Shaping a nanobody against a molybdopterin synthase subunit

The starting design is a nanobody (VHH) that the modelling cannot place on its target with any certainty. That target is the sulfur carrier subunit of molybdopterin synthase from Sphingomonadales.

Starting nanobody: QVQLQESGGGLVQAGGSLRLSCAASGSISGIFEMDWDRQAPGKQRELVATISSGGKTYYADSVKGRFTISRDNAKNTVYLQMNSLKPEDTAVYYCNAIDLLASRDVLDYWGQGTQVTVSS

Target: MAIVDLVYFGHLREALGRDGERIDTPSHVLTIEDLLDWLAERGEPYHRLLADRGRVRAAVDRQHAGPDDSFFGAQEVALFPPPGAA

A model of the two together, with the target as the first chain:
Amino acid sequence: MAIVDLVYFGHLREALGRDGERIDTPSHVLTIEDLLDWLAERGEPYHRLLADRGRVRAAVDRQHAGPDDSFFGAQEVALFPPPGAA
Amino acid sequence: QVQLQESGGGLVQAGGSLRLSCAASGSISGIFEMDWDRQAPGKQRELVATISSGGKTYYADSVKGRFTISRDNAKNTVYLQMNSLKPEDTAVYYCNAIDLLASRDVLDYWGQGTQVTVSS
């Protein structure tokens, strides 16, 4: 129904081998946590990269989004690694 | 490249207040997100508060209603006002900055940390 652009940053982009993807999410996938669970169900490499919430952060239309925040109606959801990798 | 320096930490009694500052060596107005993280002895680093370039804020549940993050772009400084402090707030507090580039690279910058100790 609603189409959103996923954008991958940093090592997520490298490990997935793509800059992003256009997705059409099921109606029950509403929050960032739902989205990450749904993507991780694809298996590897999505599962190892996205199943642990401490290894990924999100932004909805370039605003920080927590796991309980909705991305419904967004044009873009960015996924990026948390700070402190240095 | 942006360098960050925290200040304002110290020893305070429970129920007291402290204001942390994070001074940046360059402009922070275009930085995607500025954060305060903390790390208590023997624990993993945790996110405390965020402020985006557009001013939207996010707070960890443990600090909601007690801490306020703000930024002064003219001074290239981010603040964390900490009220109603509890002993469990004792930690080293780190300022960091995250920028998400059009190239899909992530730039992150860290300060050295400032110690906050809350006594009972």
């Amino acid at each position: 129904m609603a189409i959103v652009d996923l954008v991958y940053f940093g090592h997520l982009r490298e490990a997935l081998g793509r800059d992003g993807e256009r997705i059409d999410t099921p109606s029950h996938v509403l929050t960032i946590e739902d989205l990450l669970d749904w993507l991780a169900e694809r298996g590897e490499p999505y599962h190892r990269l996205l199943a642990d919430r401490g290894r990924v952060r999100a932004a909805v239309d370039r605003q920080h989004a927590g796991p309980d925040d909705s991305f419904f109606g967004a044009q873009e959801v960015a996924l990026f690694p948390p700070p402190g990798a240095a | 490249q942006v360098q960050l320096q925290e200040s304002g930490g110290g020893l305070v009694q429970a129920g007291g207040s402290l204001r942390l500052s994070c001074a940046a060596s360059g402009s922070i107005s275009g930085i995607f997100e500025m954060d305060w993280d903390r790390q208590a002895p023997g624990k993993q680093r945790e996110l405390v508060a965020t402020i985006s370039s557009g001013g939207k804020t996010y707070y960890a549940d443990s600090v909601k209603g007690r801490f306020t993050i703000s930024r002064d772009n003219a001074k290239n400084t981010v603040y964390l006002q900490m009220n109603s402090l509890k002993p469990e707030d004792t930690a080293v507090y780190y300022c960091n900055a995250i920028d998400l580039l059009a190239s899909r690279d992530v730039l992150d910058y860290w300060g050295q940390g400032t110690q906050v100790t809350v006594s009972s």

Every effect described here rests on how a model rates a predicted interface, so structures and outcomes alike are computed, not measured. Residues are numbered sequentially along each chain, not by an antibody scheme. Each trial mutates the current lead, meaning the best nanobody so far, and is compared with it.

Trial 1. Ser103 lies in the nanobody's third binding loop, CDR3, and has no reliable contacts in the starting design. What does S103Y do?

Prediction: The mutation is expected to destabilize the complex. The nanobody's placement remains uncertain, so contacts cannot explain the result. The starting design stays the current lead.

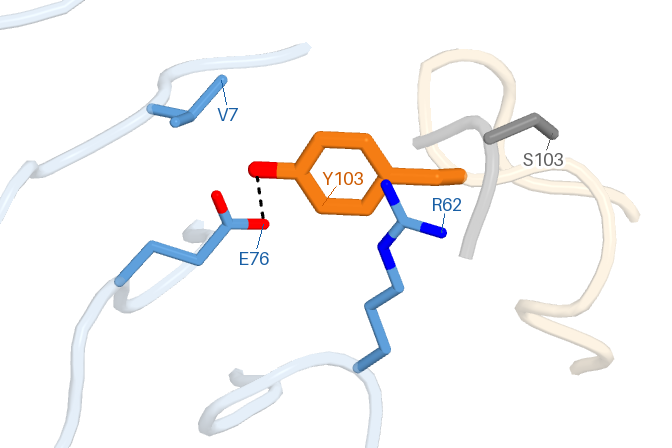
S103Y is shown with the old side chain in gray, the new one in orange, and target Val7, Arg62 and Glu76 in blue. Only one of the repeated predictions is pictured each time, with dashes for its possible hydrogen bonds; only those that persist from model to model count as bonds in the text.

Trial 2. Asp108, also in CDR3, likewise has no assignable partner. What happens when D108E lengthens it by one methylene group?

Prediction: Glutamate is predicted to stabilize the complex, and a defined binding pose emerges. Glu108 rests against target Pro83 and hydrogen bonds to the backbone of target Gly84, probably helped by its extra reach. D108E is carried forward.

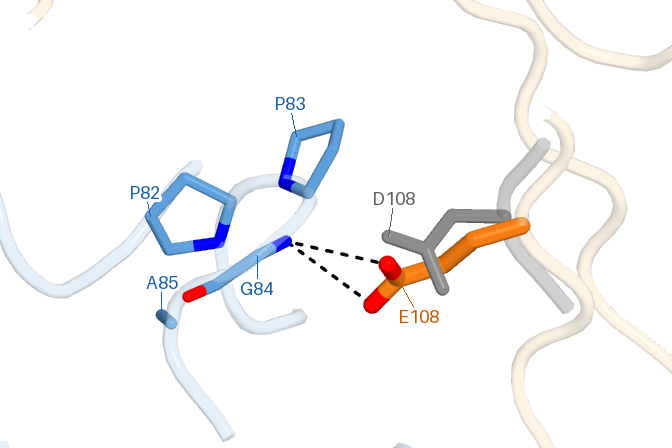
D108E is shown with target Pro82, Pro83, Gly84 and Ala85.

Trial 3. Asp105 in CDR3 forms a salt bridge with Arg13, on a target helix. How does D105G fare?

Prediction: It strongly destabilizes the modelled complex, and the pose becomes uncertain. Glycine removes the charge pair and makes the loop more flexible, and either could contribute. Asp105 stays.

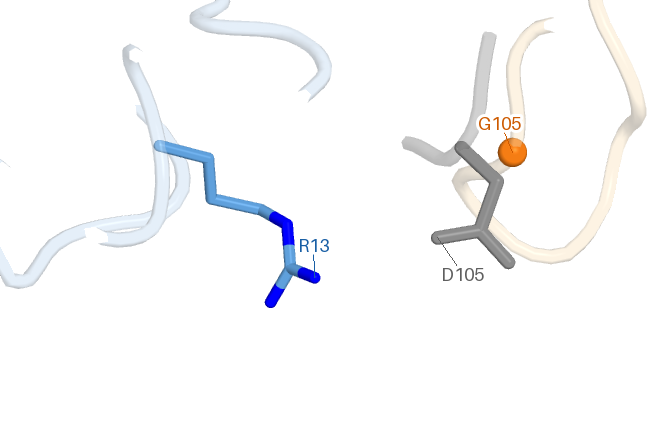
D105G is shown with target Arg13.

Trial 4. Asp99 in CDR3 makes no consistent contact with the target. What is the effect of D99E?

Prediction: This mutation is predicted to stabilize the complex and joins the current lead. Glu99 has no consistent target partner either, so the contacts leave the gain unexplained.

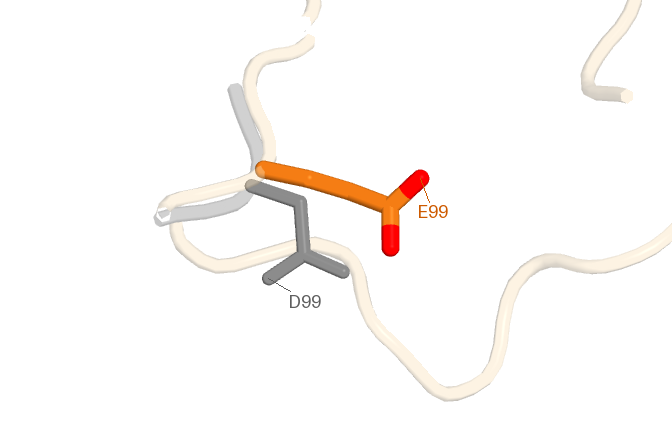
D99E is shown with no target residue near enough to draw.

Trial 5. Tyr58 in CDR2 leans on target His64, while Val106 in CDR3 sits against target Phe9 and Pro81. What follows from Y58T/V106E?

Prediction: The pair is expected to destabilize the complex severely, leaving no reliable pose. Threonine may be too small to replace the ring, and glutamate brings a charge to a nonpolar patch, but their effects cannot be separated. Neither is kept.

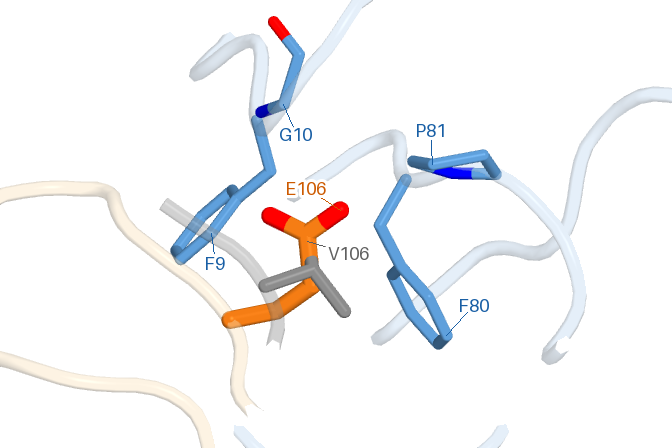
V106E is shown with target Phe9, Gly10, Phe80 and Pro81.

Trial 6. In CDR3, Asn96 touches target Pro83, and Arg104 lies against target Val7, Phe9 and Arg13 while making a backbone-to-backbone hydrogen bond with target Gly10. What does N96I/R104M do?

Prediction: The computed stability of the complex is essentially unchanged, so the current lead stands. Both new residues keep the old contacts, which suggests that position 104 can pack without a positive charge. Elsewhere, nanobody Asp37 gains a salt bridge with target Arg57, and nanobody Arg45 and Ser52 hydrogen bond to the backbones of target Pro83 and His64, respectively. These additions bring no net benefit.

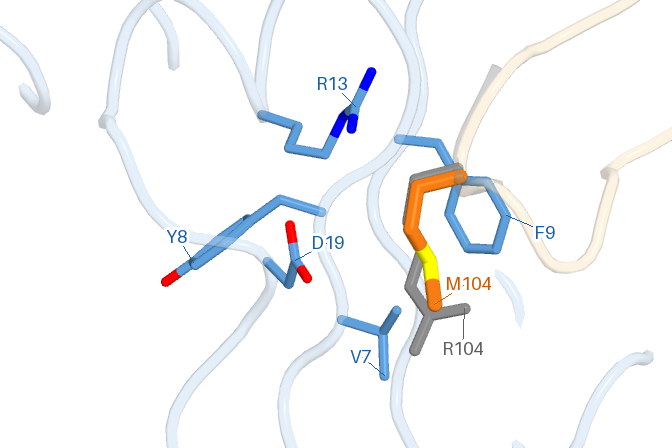
R104M is shown with target Val7, Tyr8, Phe9, Arg13 and Asp19.

Trial 7. Leu101 in CDR3 only grazes target Phe9. What happens with the larger side chain of L101W?

Prediction: Tryptophan is predicted to destabilize the complex and is dropped. It reaches target Phe9, Arg62 and Ala78, and nanobody Arg104 gains a backbone hydrogen bond to target Arg13 and a salt bridge with target Asp19. However, Arg104 comes away from target Val7 and Phe9, and nanobody Ile98 from target Phe80. The bulky ring seems to make its contacts at the expense of more useful packing.

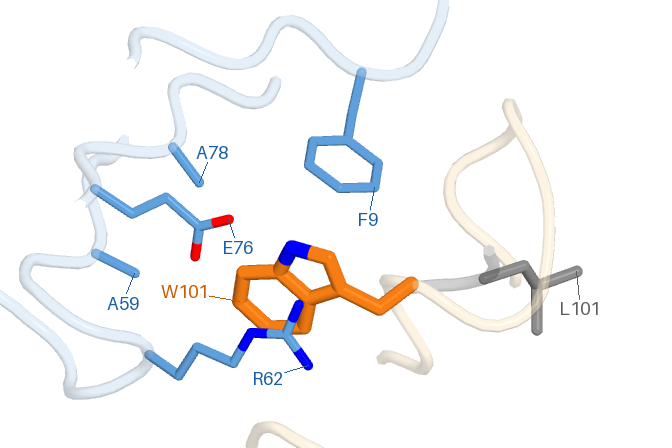
L101W is shown with target Phe9, Ala59, Arg62, Glu76 and Ala78.

Trial 8. Leu100 in CDR3 nestles against target Phe9 and Phe80. How does the switch to its isomer, L100I, turn out?

Prediction: The modelled complex is greatly destabilized and loses its defined pose. Isoleucine is similarly nonpolar but branches closer to the backbone, so shape probably matters beside these aromatic rings. Leu100 remains.

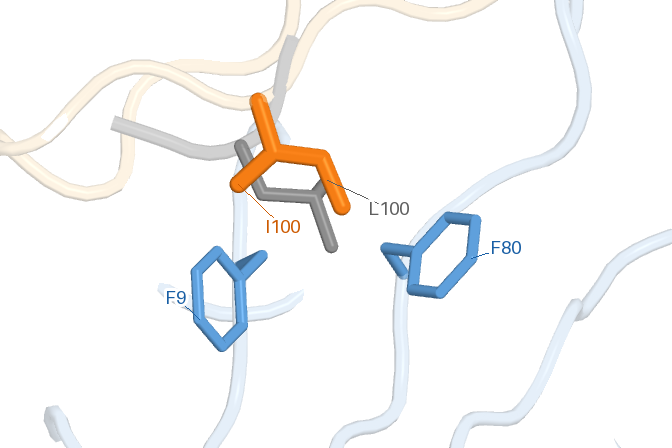
L100I is shown with target Phe9 and Phe80.

Trial 9. L100R replaces the same leucine, against target Phe9 and Phe80, with a long, positively charged side chain. What results?

Prediction: Arginine is expected to destabilize the complex sharply, with no dependable pose, and is discarded. Although arginine can stack on aromatic rings, it probably cannot reproduce leucine's compact, nonpolar fit.

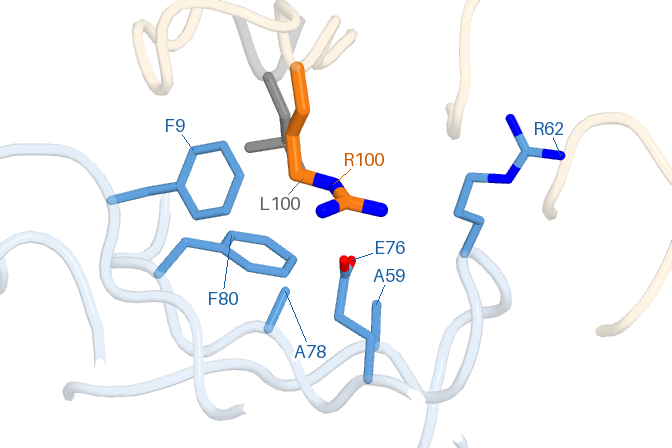
L100R is shown with target Phe9, Ala59, Arg62, Glu76, Ala78 and Phe80.

Trial 10. Lys56 in CDR2 makes a salt bridge with Asp69 in a target loop. What does K56R do?

Prediction: The swap is neutral for the predicted stability of the complex, and Lys56 is retained. Arg56 preserves the salt bridge and also touches target Gln63. Either positive side chain appears to serve.

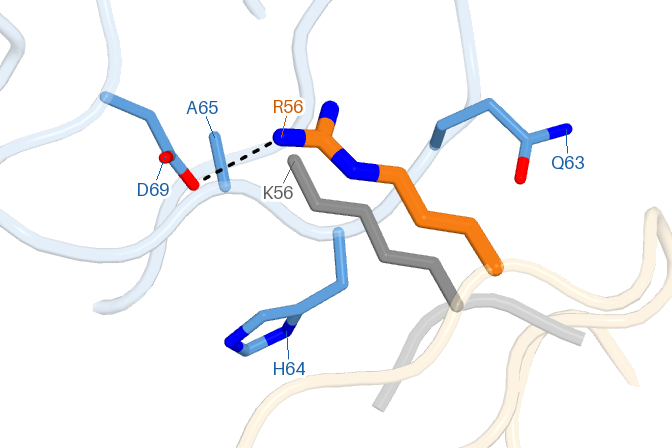
K56R is shown with target Gln63, His64, Ala65 and Asp69.

Trial 11. In the current lead, which carries D99E/D108E, Ser103 of CDR3 brushes target Arg13. How does S103Y behave in this setting?

Prediction: Here it is predicted to destabilize the complex strongly, and the nanobody can no longer be placed reliably. Tyrosine does poorly in both backgrounds, perhaps because the loop cannot accommodate its bulk. Serine stays.

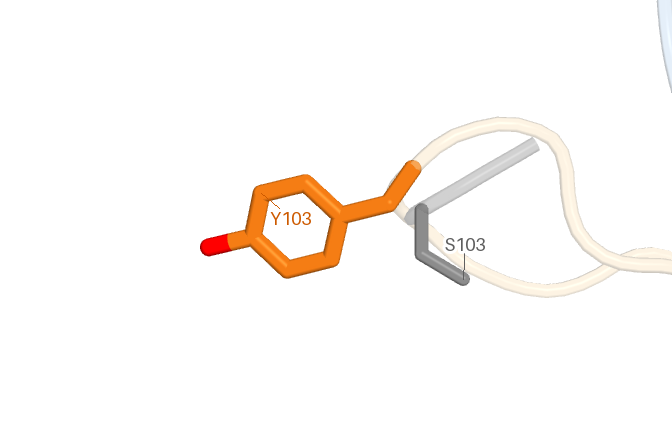
S103Y is shown with no target residue within drawing range.

Trial 12. Nanobody Leu100 contacts target Phe9 and Phe80. What happens when L100F gives it an aromatic ring of its own?

Prediction: Phenylalanine heavily destabilizes the computed complex and leaves its pose unresolved, so leucine is kept. Taken with isoleucine and arginine, this suggests that the site depends on leucine's particular size and shape, and that being hydrophobic is not enough.

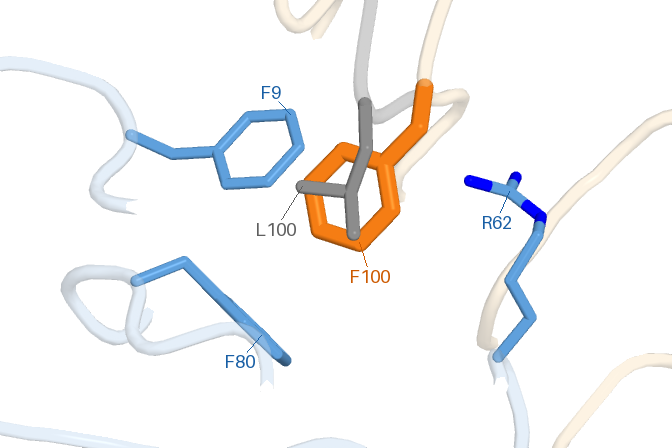
L100F is shown with target Phe9, Arg62 and Phe80.

Trial 13. Glu33 in CDR1 forms a salt bridge with Arg57 and a hydrogen bond with His64, both on target strands. What is the effect of E33T?

Prediction: Threonine is expected to destabilize the complex and is not adopted. Thr33 and its neighbor Phe32 now touch target His64, but both polar bonds are gone, and nanobody Ile98 loses contact with target Phe80. The new packing apparently cannot make up for these losses.

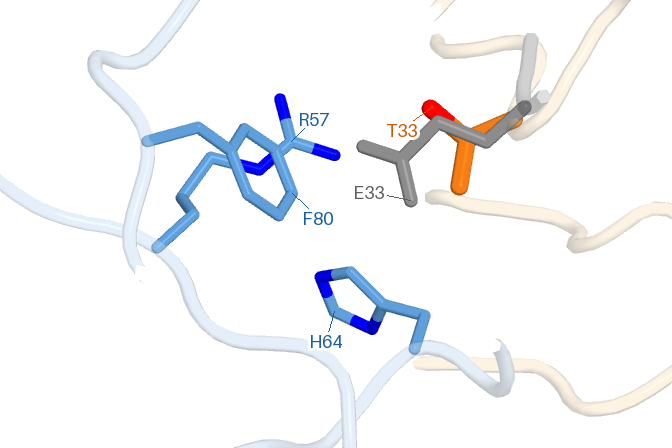
E33T is shown with target Arg57, His64 and Phe80.

Trial 14. Nanobody Glu33 bonds with target Arg57 and His64, and Thr50 in CDR2 rests on that same histidine. How does E33Y/T50V fare?

Prediction: Together they destabilize the modelled complex, and both are dropped. Tyr33 lies against target His64 and Phe80, Val50 keeps the histidine contact, and nanobody Asp37 picks up a salt bridge with target Arg57. Losing the acid at position 33 is a plausible cause, in line with E33T, though T50V may share responsibility.

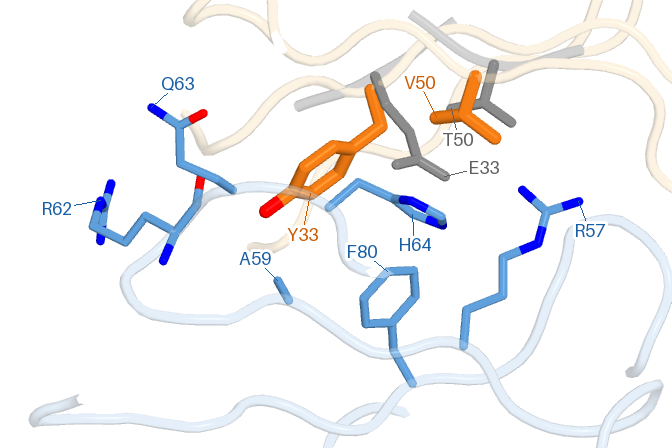
E33Y/T50V is shown with target Arg57, Ala59, Arg62, Gln63, His64 and Phe80.

Trial 15. E33D shortens the CDR1 acid that pairs with target Arg57 and hydrogen bonds to target His64. What follows?

Prediction: Aspartate is predicted to stabilize the complex and enters the current lead. Asp33 keeps both polar bonds and also presses against target His64. Nanobody Phe32 and Ser52 gain contact with that histidine as Thr50 loses it, and nanobody Tyr58 hydrogen bonds to the backbone of target Gly66. The shorter acid may let CDR1 and CDR2 settle closer while preserving the charge pair.

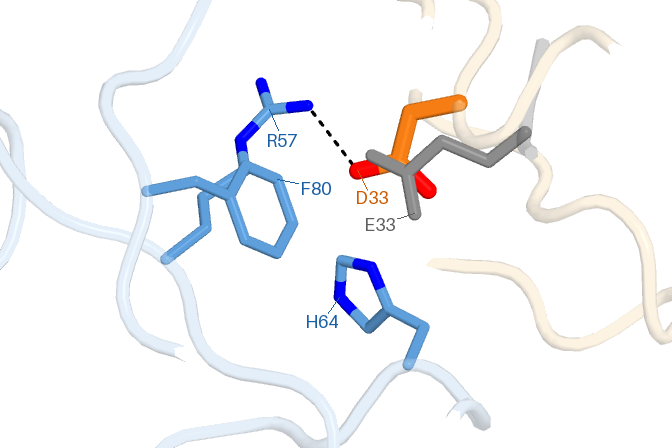
E33D is shown with target Arg57, His64 and Phe80.

Trial 16. In CDR3, Asn96 touches target Pro83, and Ile98 lies against target Phe80, Pro82 and Pro83. What does N96S/I98L do?

Prediction: The pair is expected to stabilize the complex, and both mutations are carried forward. Ser96 and Leu98 have the same partners as their predecessors, so the contacts offer no clear explanation. A better fit along the proline-rich stretch is possible, but neither mutation can be credited alone.

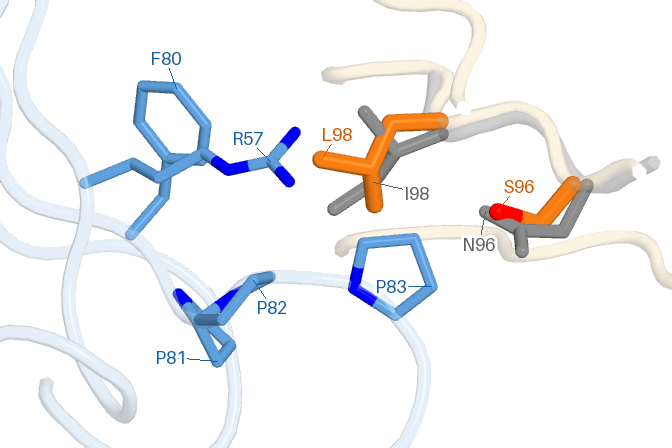
N96S/I98L is shown with target Arg57, Phe80, Pro81, Pro82 and Pro83.

Trial 17. Ser52 in CDR2 touches target His64. Arg104 in CDR3 lies against target Val7, Phe9 and Arg13, with its backbone bonded to that of target Gly10. What comes of S52A/R104Q?

Prediction: These mutations stabilize the computed complex and are kept. Ala52 and Gln104 preserve the earlier contacts, and Gln104 adds hydrogen bonds to the backbones of target Tyr8 and Asp19. Its amide may supply something that methionine could not, although the alanine could also contribute.

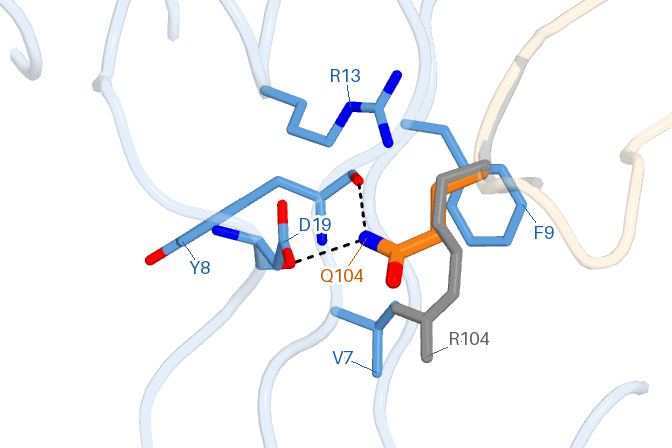
R104Q is shown with target Val7, Tyr8, Phe9, Arg13 and Asp19.

The best design overall comes from trial 17 and carries E33D/S52A/N96S/I98L/D99E/R104Q/D108E. Its complex is predicted to be far more stable than that of the starting design, and its interface is modelled with confidence.

Final nanobody: QVQLQESGGGLVQAGGSLRLSCAASGSISGIFDMDWDRQAPGKQRELVATIASGGKTYYADSVKGRFTISRDNAKNTVYLQMNSLKPEDTAVYYCSALELLASQDVLEYWGQGTQVTVSS

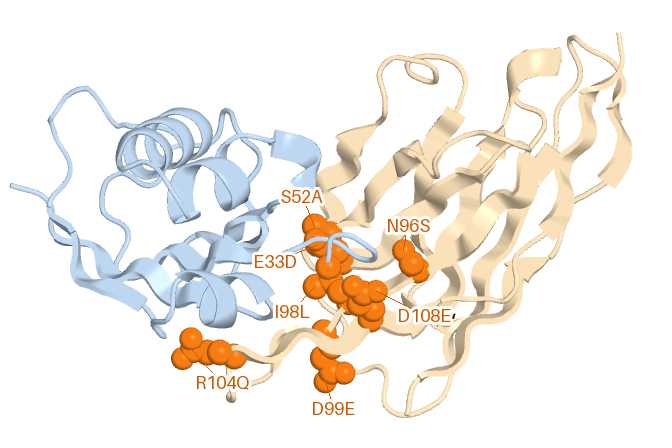
The whole final complex is shown with the target in pale blue, the nanobody in pale orange, and the side chains that differ from the start as orange spheres.

Against this target, the predictions favor a CDR3 that covers the aromatic and proline-rich surface with well-fitted nonpolar side chains. Nanobody Leu100 meets target Phe9 and Phe80, Val106 meets target Phe9 and Pro81, and Leu98 meets target Phe80, Pro82 and Pro83. Nanobody Ser96, Glu108 and framework Trp110 also gather around that last proline.

They also favor complementary charges and hydrogen bonds to the target's backbone. Target Arg57 is met by an acid at nanobody position 33, preferably aspartate, along with nanobody Asp35 and Thr50. Nanobody Asp105 pairs with target Arg13, and either lysine or arginine at position 56 pairs with target Asp69. Glutamine at 104 and glutamate at 108 reach the target's backbone, while nanobody Phe32, Asp33, Ala52 and Tyr58 surround target His64. Glutamate is preferred over aspartate at nanobody position 99, for reasons the contacts do not reveal.

The predictions argue against removing the nanobody's acids at 33 or 105, replacing Leu100 even with a similar residue, placing large aromatics at 101 or 103, and combining a smaller residue at 58 with a charge at 106. Extra contacts alone do not reliably help, and most of the favored mutations are modest adjustments of length or shape.